A phenylalanine on a loop of the bacterial transcription termination/antitermination protein NusG sits at the centre of this site, surrounded by side chains from both helices of a 68-residue minibinder. Every structure and outcome here comes from a prediction model, with no assay behind it.

Target sequence: MPTKIKKTKPKTKSKVRKSSPEHIIISKADSKKARWFVVHTYSGHEHKVAQQLKQRVESMGLEDKVLELLVPTQEKIEIRSGQKKKVKEKIFPGYLLIKMVLTDQSWLTVRTTNGITGFVGVGNQPTPISNKEVEAIQKFMKMEAPKFKTKFSVGEAVRIIDGPFADFLGSVEEIDEAKGKVKVLVSIFGRETPVELDFLQVSKI

Starting binder: DDDDDEFRRRRRRLAARFRFILALIKALADDDDDDGDDRRRLRAILMQMLEEFREEMREFERRRRRRR

Modelled complex:
């Protein structure tokens, strides 16, 4: 039999997994019964709820059932007062991911944590997400926000998707790739008005 | 009762959007850096879907606060 070039699995090095504000490791215990679930939280409170849940899990001695919490975020460049600023944006605002063994006690502990409004699932049944799906989310978290190299051209029709002019249509008048800005002519009350926007606030038709 | 039904419909719509976005994230993770145009299109669709999820969540939260 011809010998294929074998891809040996050299990458079984365990990665040191550290807690971070986005990824809380409650227990390093390995449980084959643990799965990832999603809960709905009050939007904007995901980190606070995650910390409260961690404290409650520790206080109730459930570290063997509730193992990890994840608030997926991605870096985004925001322009505020004319200055570019790196901020972290929640990928799924209002959602918190929990690696846990689902038992009546762990379910109740999670569900009754202040700021958690319920599990995401079908009917009353929490629907797990796979380890591969969570790994893909974690890979996505580590990707830089796309440095949006515009595919817009001057004169192209665009739709505004964010800001006070959301849902308006317009045409590209100027492009400033260095600043990530685009000037769009928007028809307002029968008059074209130039509006300066970020590339992220505009979508090709 | 009608408010409860609307609340459940919006939660189901959010969950459906989440599942679709998750499939796109997985597709992006599986497609390393192949066909540049297809990858850029996938990422653009993903970013649009994420913004739609975020807008739906903002609307959901706004309605939840009014029910109090």
């Amino acid at each position: 039999m011809p010998t294929k070039i074998k891809k040996t699995k050299p990458k079984t090095k365990s990665k040191v997994r550290k807690s971070s504000p986005e990824h809380i490791i409650i227990s390093k215990a390995d449980s084959k019964k643990a799965r990832w679930f999603v809960v709905h939280t009050y939007s904007g409170h995901e980190h606070k709820v995650a910390q409260q849940l961690k404290q409650r899990v520790e206080s109730m001695g459930l570290e063997d059932k509730v193992l990890e919490l994840l608030v997926p975020t991605q870096e985004k460049i925001e322009i505020r007062s004319g200055q570019k600023k790196k901020v972290k944006e929640k990928i799924f605002p209002g959602y918190l991911l929990i690696k846990m063994v689902l038992t009546d006690q762990s379910w109740l502990t999670v569900r009754t944590t202040n700021g958690i409004t319920g599990f995401v699932g079908v009917g009353n049944q929490p629907t797990p997400i796979s380890n591969k799906e969570v790994e893909a989310i974690q890979k996505f978290m580590k990707m830089e926000a796309p440095k949006f190299k515009t595919k817009f051209s001057v004169g192209e029709a665009v739709r505004i998707i964010d800001g006070p002019f959301a849902d308006f249509l317009g045409s590209v008048e100027e492009i400033d790739e260095a600043k990530g800005k685009v000037k769009v002519l928007v028809s307002i009350f029968g008059r074209e008005t130039p509006v300066e926007l970020d590339f992220l606030q505009v979508s090709k038709i | 009762d009608d408010d409860d039904d609307e609340f459940r419909r919006r939660r189901r719509r959010l969950a459906a959007r989440f599942r679709f976005i998750l499939a796109l994230i997985k597709a992006l993770a599986d497609d390393d850096d192949d066909d540049g145009d297809d990858r850029r299109r996938l990422r653009a669709i993903l970013m649009q879907m994420l913004e739609e999820f975020r807008e739906e969540m903002r609307e959901f939260e706004r309605r939840r606060r009014r029910r109090r």

Each mutant is compared with the parent sequence, the best binder so far. All swaps are in the binder.

## F53A+R54M

What follows when F53A+R54M alters two neighbours on helix 2? Computed binding drops sharply, and the binder cannot be placed reliably. In the parent, F53 rests on target F92, P93 and Y95, while R54 forms a salt bridge with target E89. Losing the ring, the charge or both could be responsible.

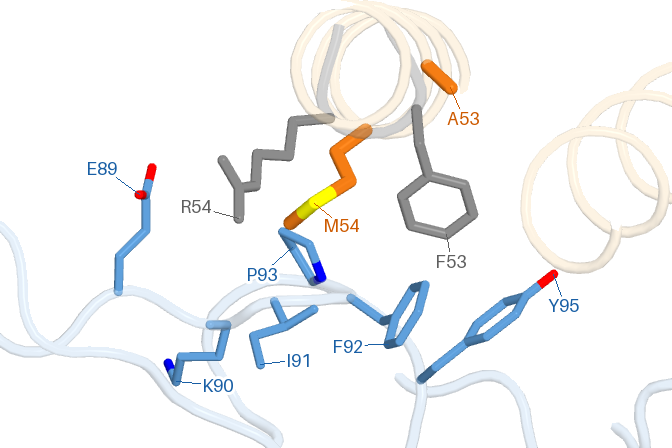
F53A+R54M is overlaid on the parent pose near target E89, F92 and Y95, with old side chains gray, new ones orange and target residues blue. Throughout, dashed lines are the polar contacts of just the one model drawn; a bond that most other predictions lack is treated as absent in the text.

## R11Q+L14V

How does R11Q+L14V on helix 1 fare? It is predicted to weaken binding. V14 settles against target Y95, but Q11 loses arginine's contact with target H40 and hydrogen bond to T117, perhaps because glutamine is shorter.

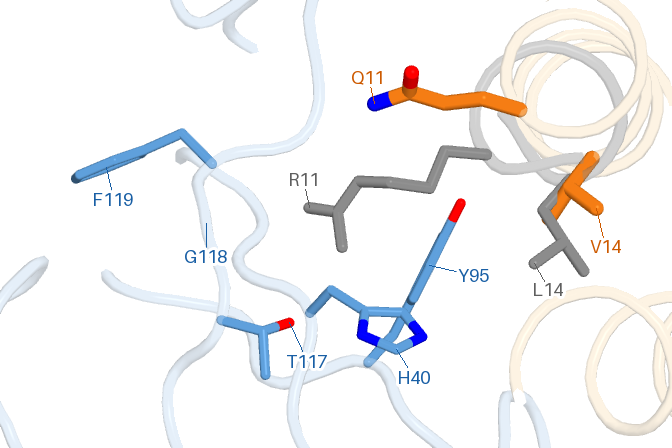
R11Q+L14V is shown with target H40, Y95 and T117.

## L28A+L50K

What if L28A+L50K replaces a leucine on each helix? The mutant is far less likely to bind, by the model, and has no dependable pose. L28 touches target F140 and M143 in the parent, and L50 touches target I91, F92 and F140. Less bulk and an added charge probably suit this nonpolar patch poorly.

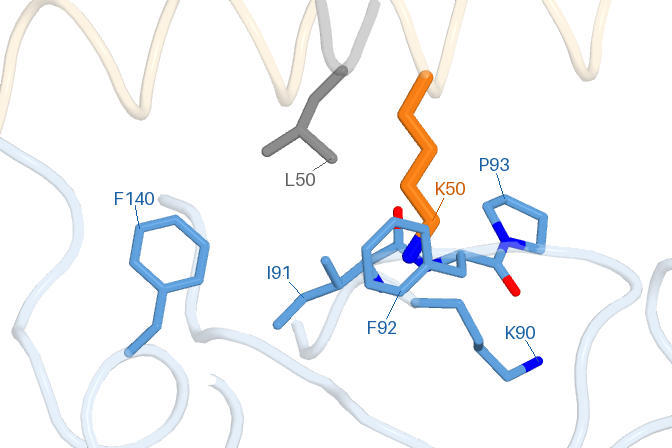
L50K is overlaid on the parent pose beside target I91, F92 and F140.

## I21F+L50K

How does that lysine do alongside a new ring, in I21F+L50K? Computed binding again falls steeply. F21 extends from target F92 to I91 and F140, and K50 finds polar partners in target Q74 and E89. These gains apparently cannot replace what is lost, including the contacts of L50 and I25 with target F92.

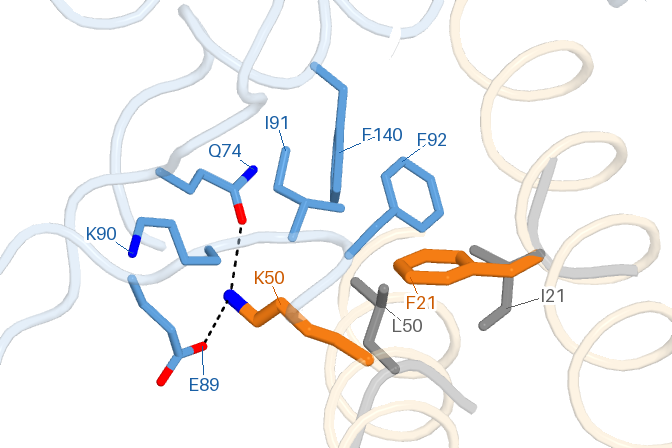
I21F+L50K appears among target Q74, E89, F92 and F140.

## L28M+L50F

What happens when both positions stay hydrophobic, in L28M+L50F? This is a much poorer predicted binder. M28 loses target M143, and both F50 and the unchanged I25 lose target F92, suggesting that shape matters as well as greasiness.

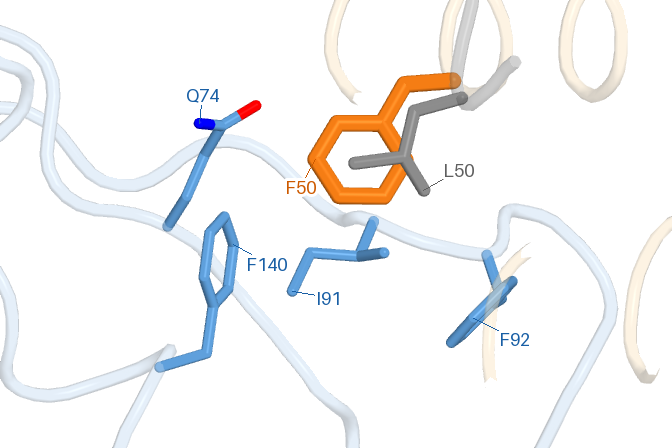
L50F is shown near target I91, F92 and F140.

## F53M+M57D

Which way does F53M+M57D on helix 2 move computed binding? Far down, with no reliable pose. The parent's M57 lies against target H40, P93, G94 and Y95, where burying an aspartate would probably be costly. The ring of F53 goes too, so the cause is not isolated.

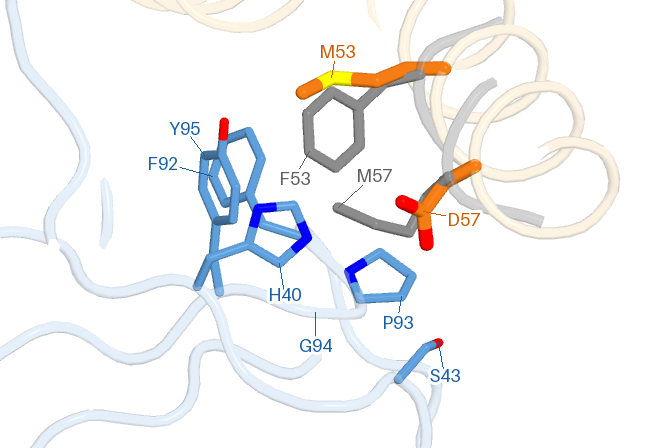
F53M+M57D is overlaid on the parent pose by target H40, P93 and Y95.

## A15I+R54D

What does A15I+R54D do? It is predicted to weaken binding greatly, leaving the binder's placement uncertain. Aspartate may repel target E89, the partner of R54, and isoleucine may crowd the spot where A15 grazes target Y95 and V120.

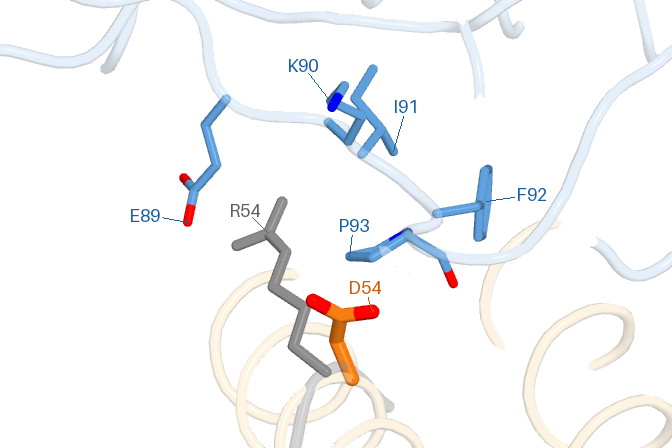
R54D is overlaid on the parent pose alongside target E89, K90 and P93.

## L46F+F53Y

How does helix 2 take the larger side chains of L46F+F53Y? Computed binding plunges, and no trustworthy pose emerges. In the parent, L46 meets target F140 and F53 meets target F92, P93 and Y95. The added ring or hydroxyl may not fit.

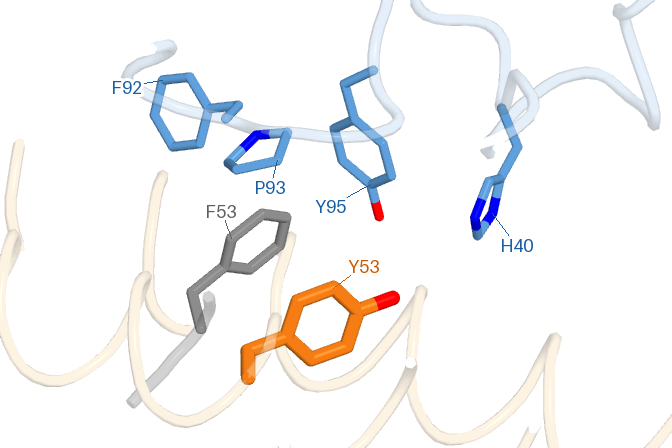
F53Y is overlaid on the parent pose with target F92, P93 and Y95.

## R43Y+R54H

What comes of exchanging two helix 2 arginines for rings, in R43Y+R54H? Computed binding goes up, and this mutant becomes the parent sequence. Where R43 touches only target P146, Y43 also covers target F140, M143 and A145, plausibly extending the hydrophobic interface. H54 gives up the salt bridge to target E89 but keeps a hydrogen bond to the target backbone at K90 and adds one at I91. Either swap could supply the gain.

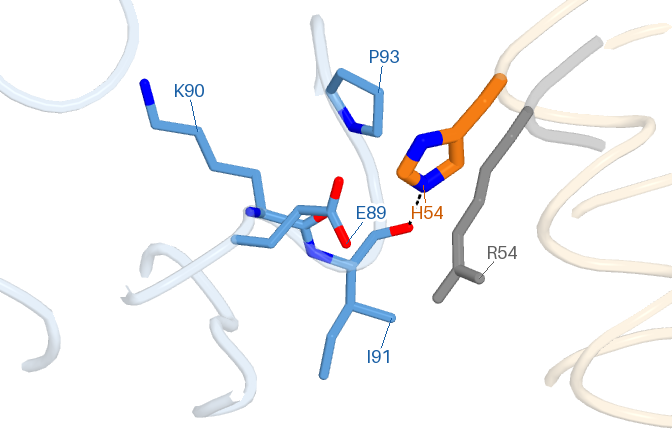
R54H is shown beside target E89, K90, I91 and P93.

## A15L+M57R

Where does A15L+M57R leave the design? It is much less likely to bind, by the model. L15 reaches target G121, and R57 hydrogen-bonds to target H40 but lacks methionine's contacts with target P93 and G94. Binder F53 also loses target P93, suggesting a loosened hold on that loop.

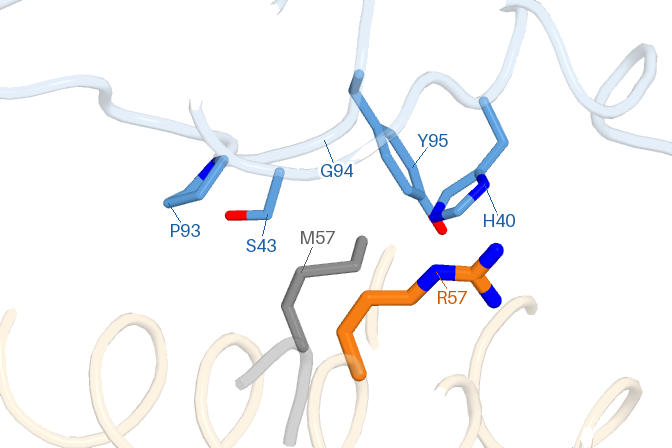
M57R appears with target H40, P93, G94 and Y95.

## K26V+L46I

What is the effect of two branched side chains, K26V+L46I? The pair is predicted to strengthen binding and joins the parent sequence. K26 only brushes target K132, E133 and A136, whereas V26 nestles against the latter two, and binder D30 gains a salt bridge to target K132. I46 keeps leucine's contact with target F140. Removing a positive charge near the target lysine may help, though neither swap is tested alone.

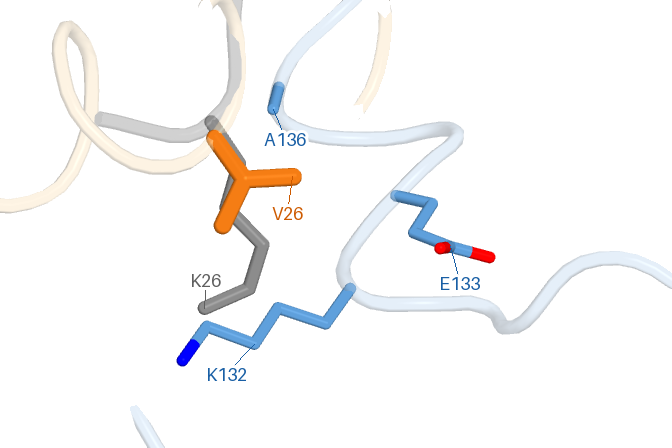
K26V is shown facing target K132, E133 and A136.

## R11E+F53Q

How does R11E+F53Q compare with its parent? It is a poorer predicted binder. E11 loses arginine's hydrogen bonds to target H40 and T117. Q53 merely skims target Y95, leaving F92 and P93 on the target loop without the binder ring. Both losses plausibly contribute.

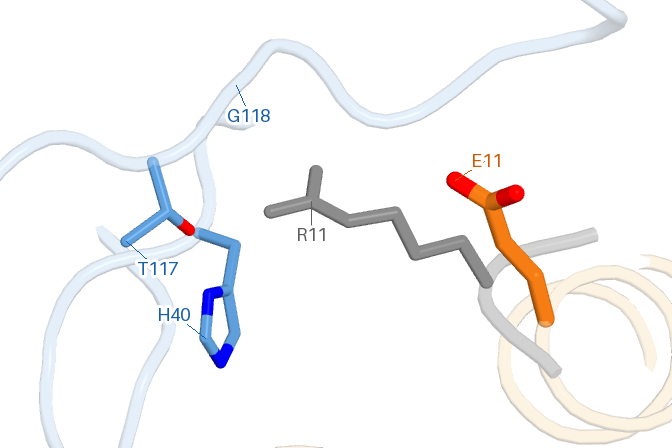
R11E appears near target H40, T117 and G118.

## L28Y+I46G

What if one side chain grows and another vanishes, in L28Y+I46G? Computed binding goes down. Y28 retains leucine's partners, target F140 and M143, but G46 no longer reaches target F140. Glycine may also destabilize helix 2.

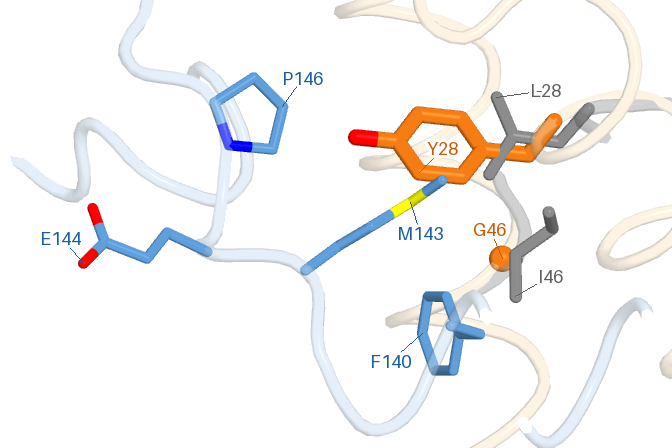
L28Y+I46G is shown around target F140, M143 and P146.

## I25L+E61D

What do the conservative swaps I25L+E61D bring? Computed binding is essentially unchanged, and the parent sequence stays. L25 keeps target F140 while trading target F92 and A136 for I137. D61, like E61, hydrogen-bonds to the backbone of target S43, and also bonds to its side chain. Gains and losses seem to balance.

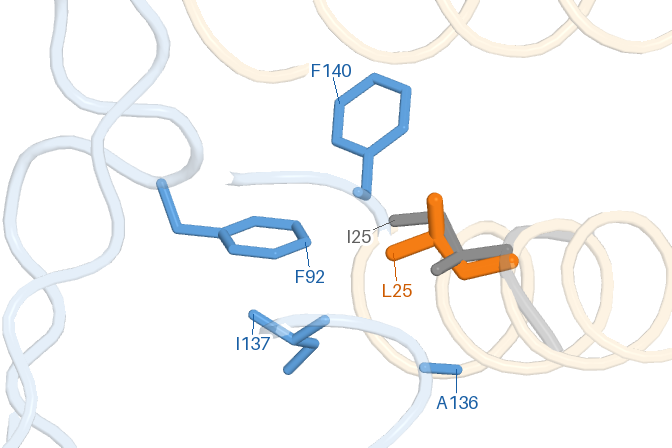
I25L appears among target F92, A136, I137 and F140.

## I21F+A29Q

How does added bulk on helix 1, I21F+A29Q, play out? The mutant is a far poorer predicted binder. F21 still touches target F92, and Q29 still meets target A136 and K139, though the backbone hydrogen bond to that lysine disappears. Binder R11, A15 and F18 also lose contacts, hinting at a shifted helix, but the contacts do not fully explain so large a drop.

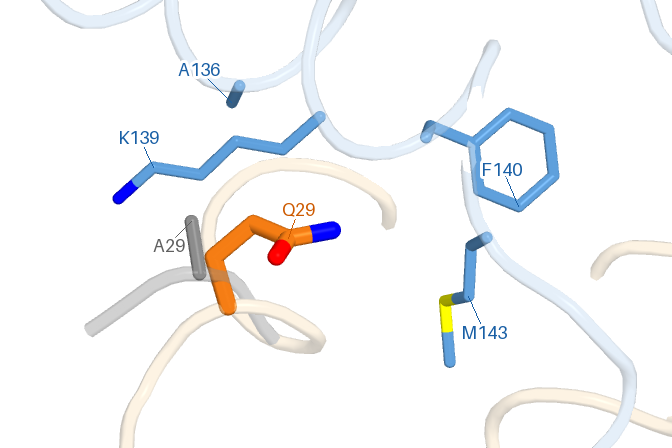
A29Q is shown with target A136, K139 and F140.

## What the target wants

The best design overall carries K26V+R43Y+L46I+R54H and is a better predicted binder than the start, with a confidently modelled interface.

Final sequence: DDDDDEFRRRRRRLAARFRFILALIVALADDDDDDGDDRRRLYAIIMQMLEEFHEEMREFERRRRRRR

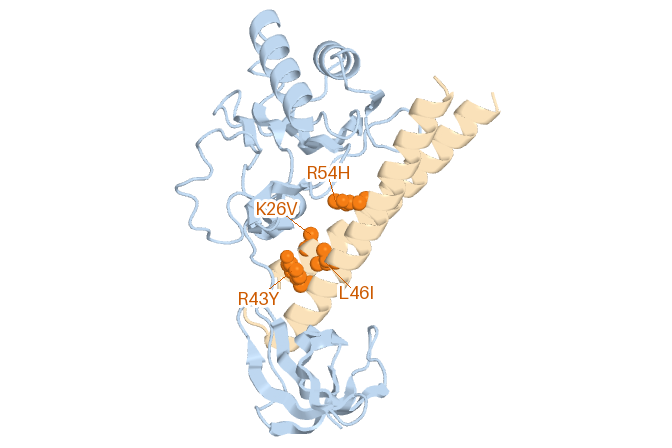
The whole complex shows the target in pale blue and the binder in pale orange, with K26V+R43Y+L46I+R54H as orange spheres.

The predictions favor a closely fitted hydrophobic core. Binder F18, I21, I25, L50 and F53 surround target F92, and flexible M57 covers target P93 and Y95. Aliphatic L28 and I46 and aromatic Y43 on the binder enclose target F140. At the edges, the favored design has a long hydrogen-bond donor at position 11, a small nonpolar residue at 26 and a histidine bonding to the target backbone at 54.

The predictions disfavor mutants that put charge at 50 or 57, replace F53 or R11, strip the side chain from 46, or enlarge A15 or I21. Because all swaps come in pairs, these preferences for individual positions remain inferences.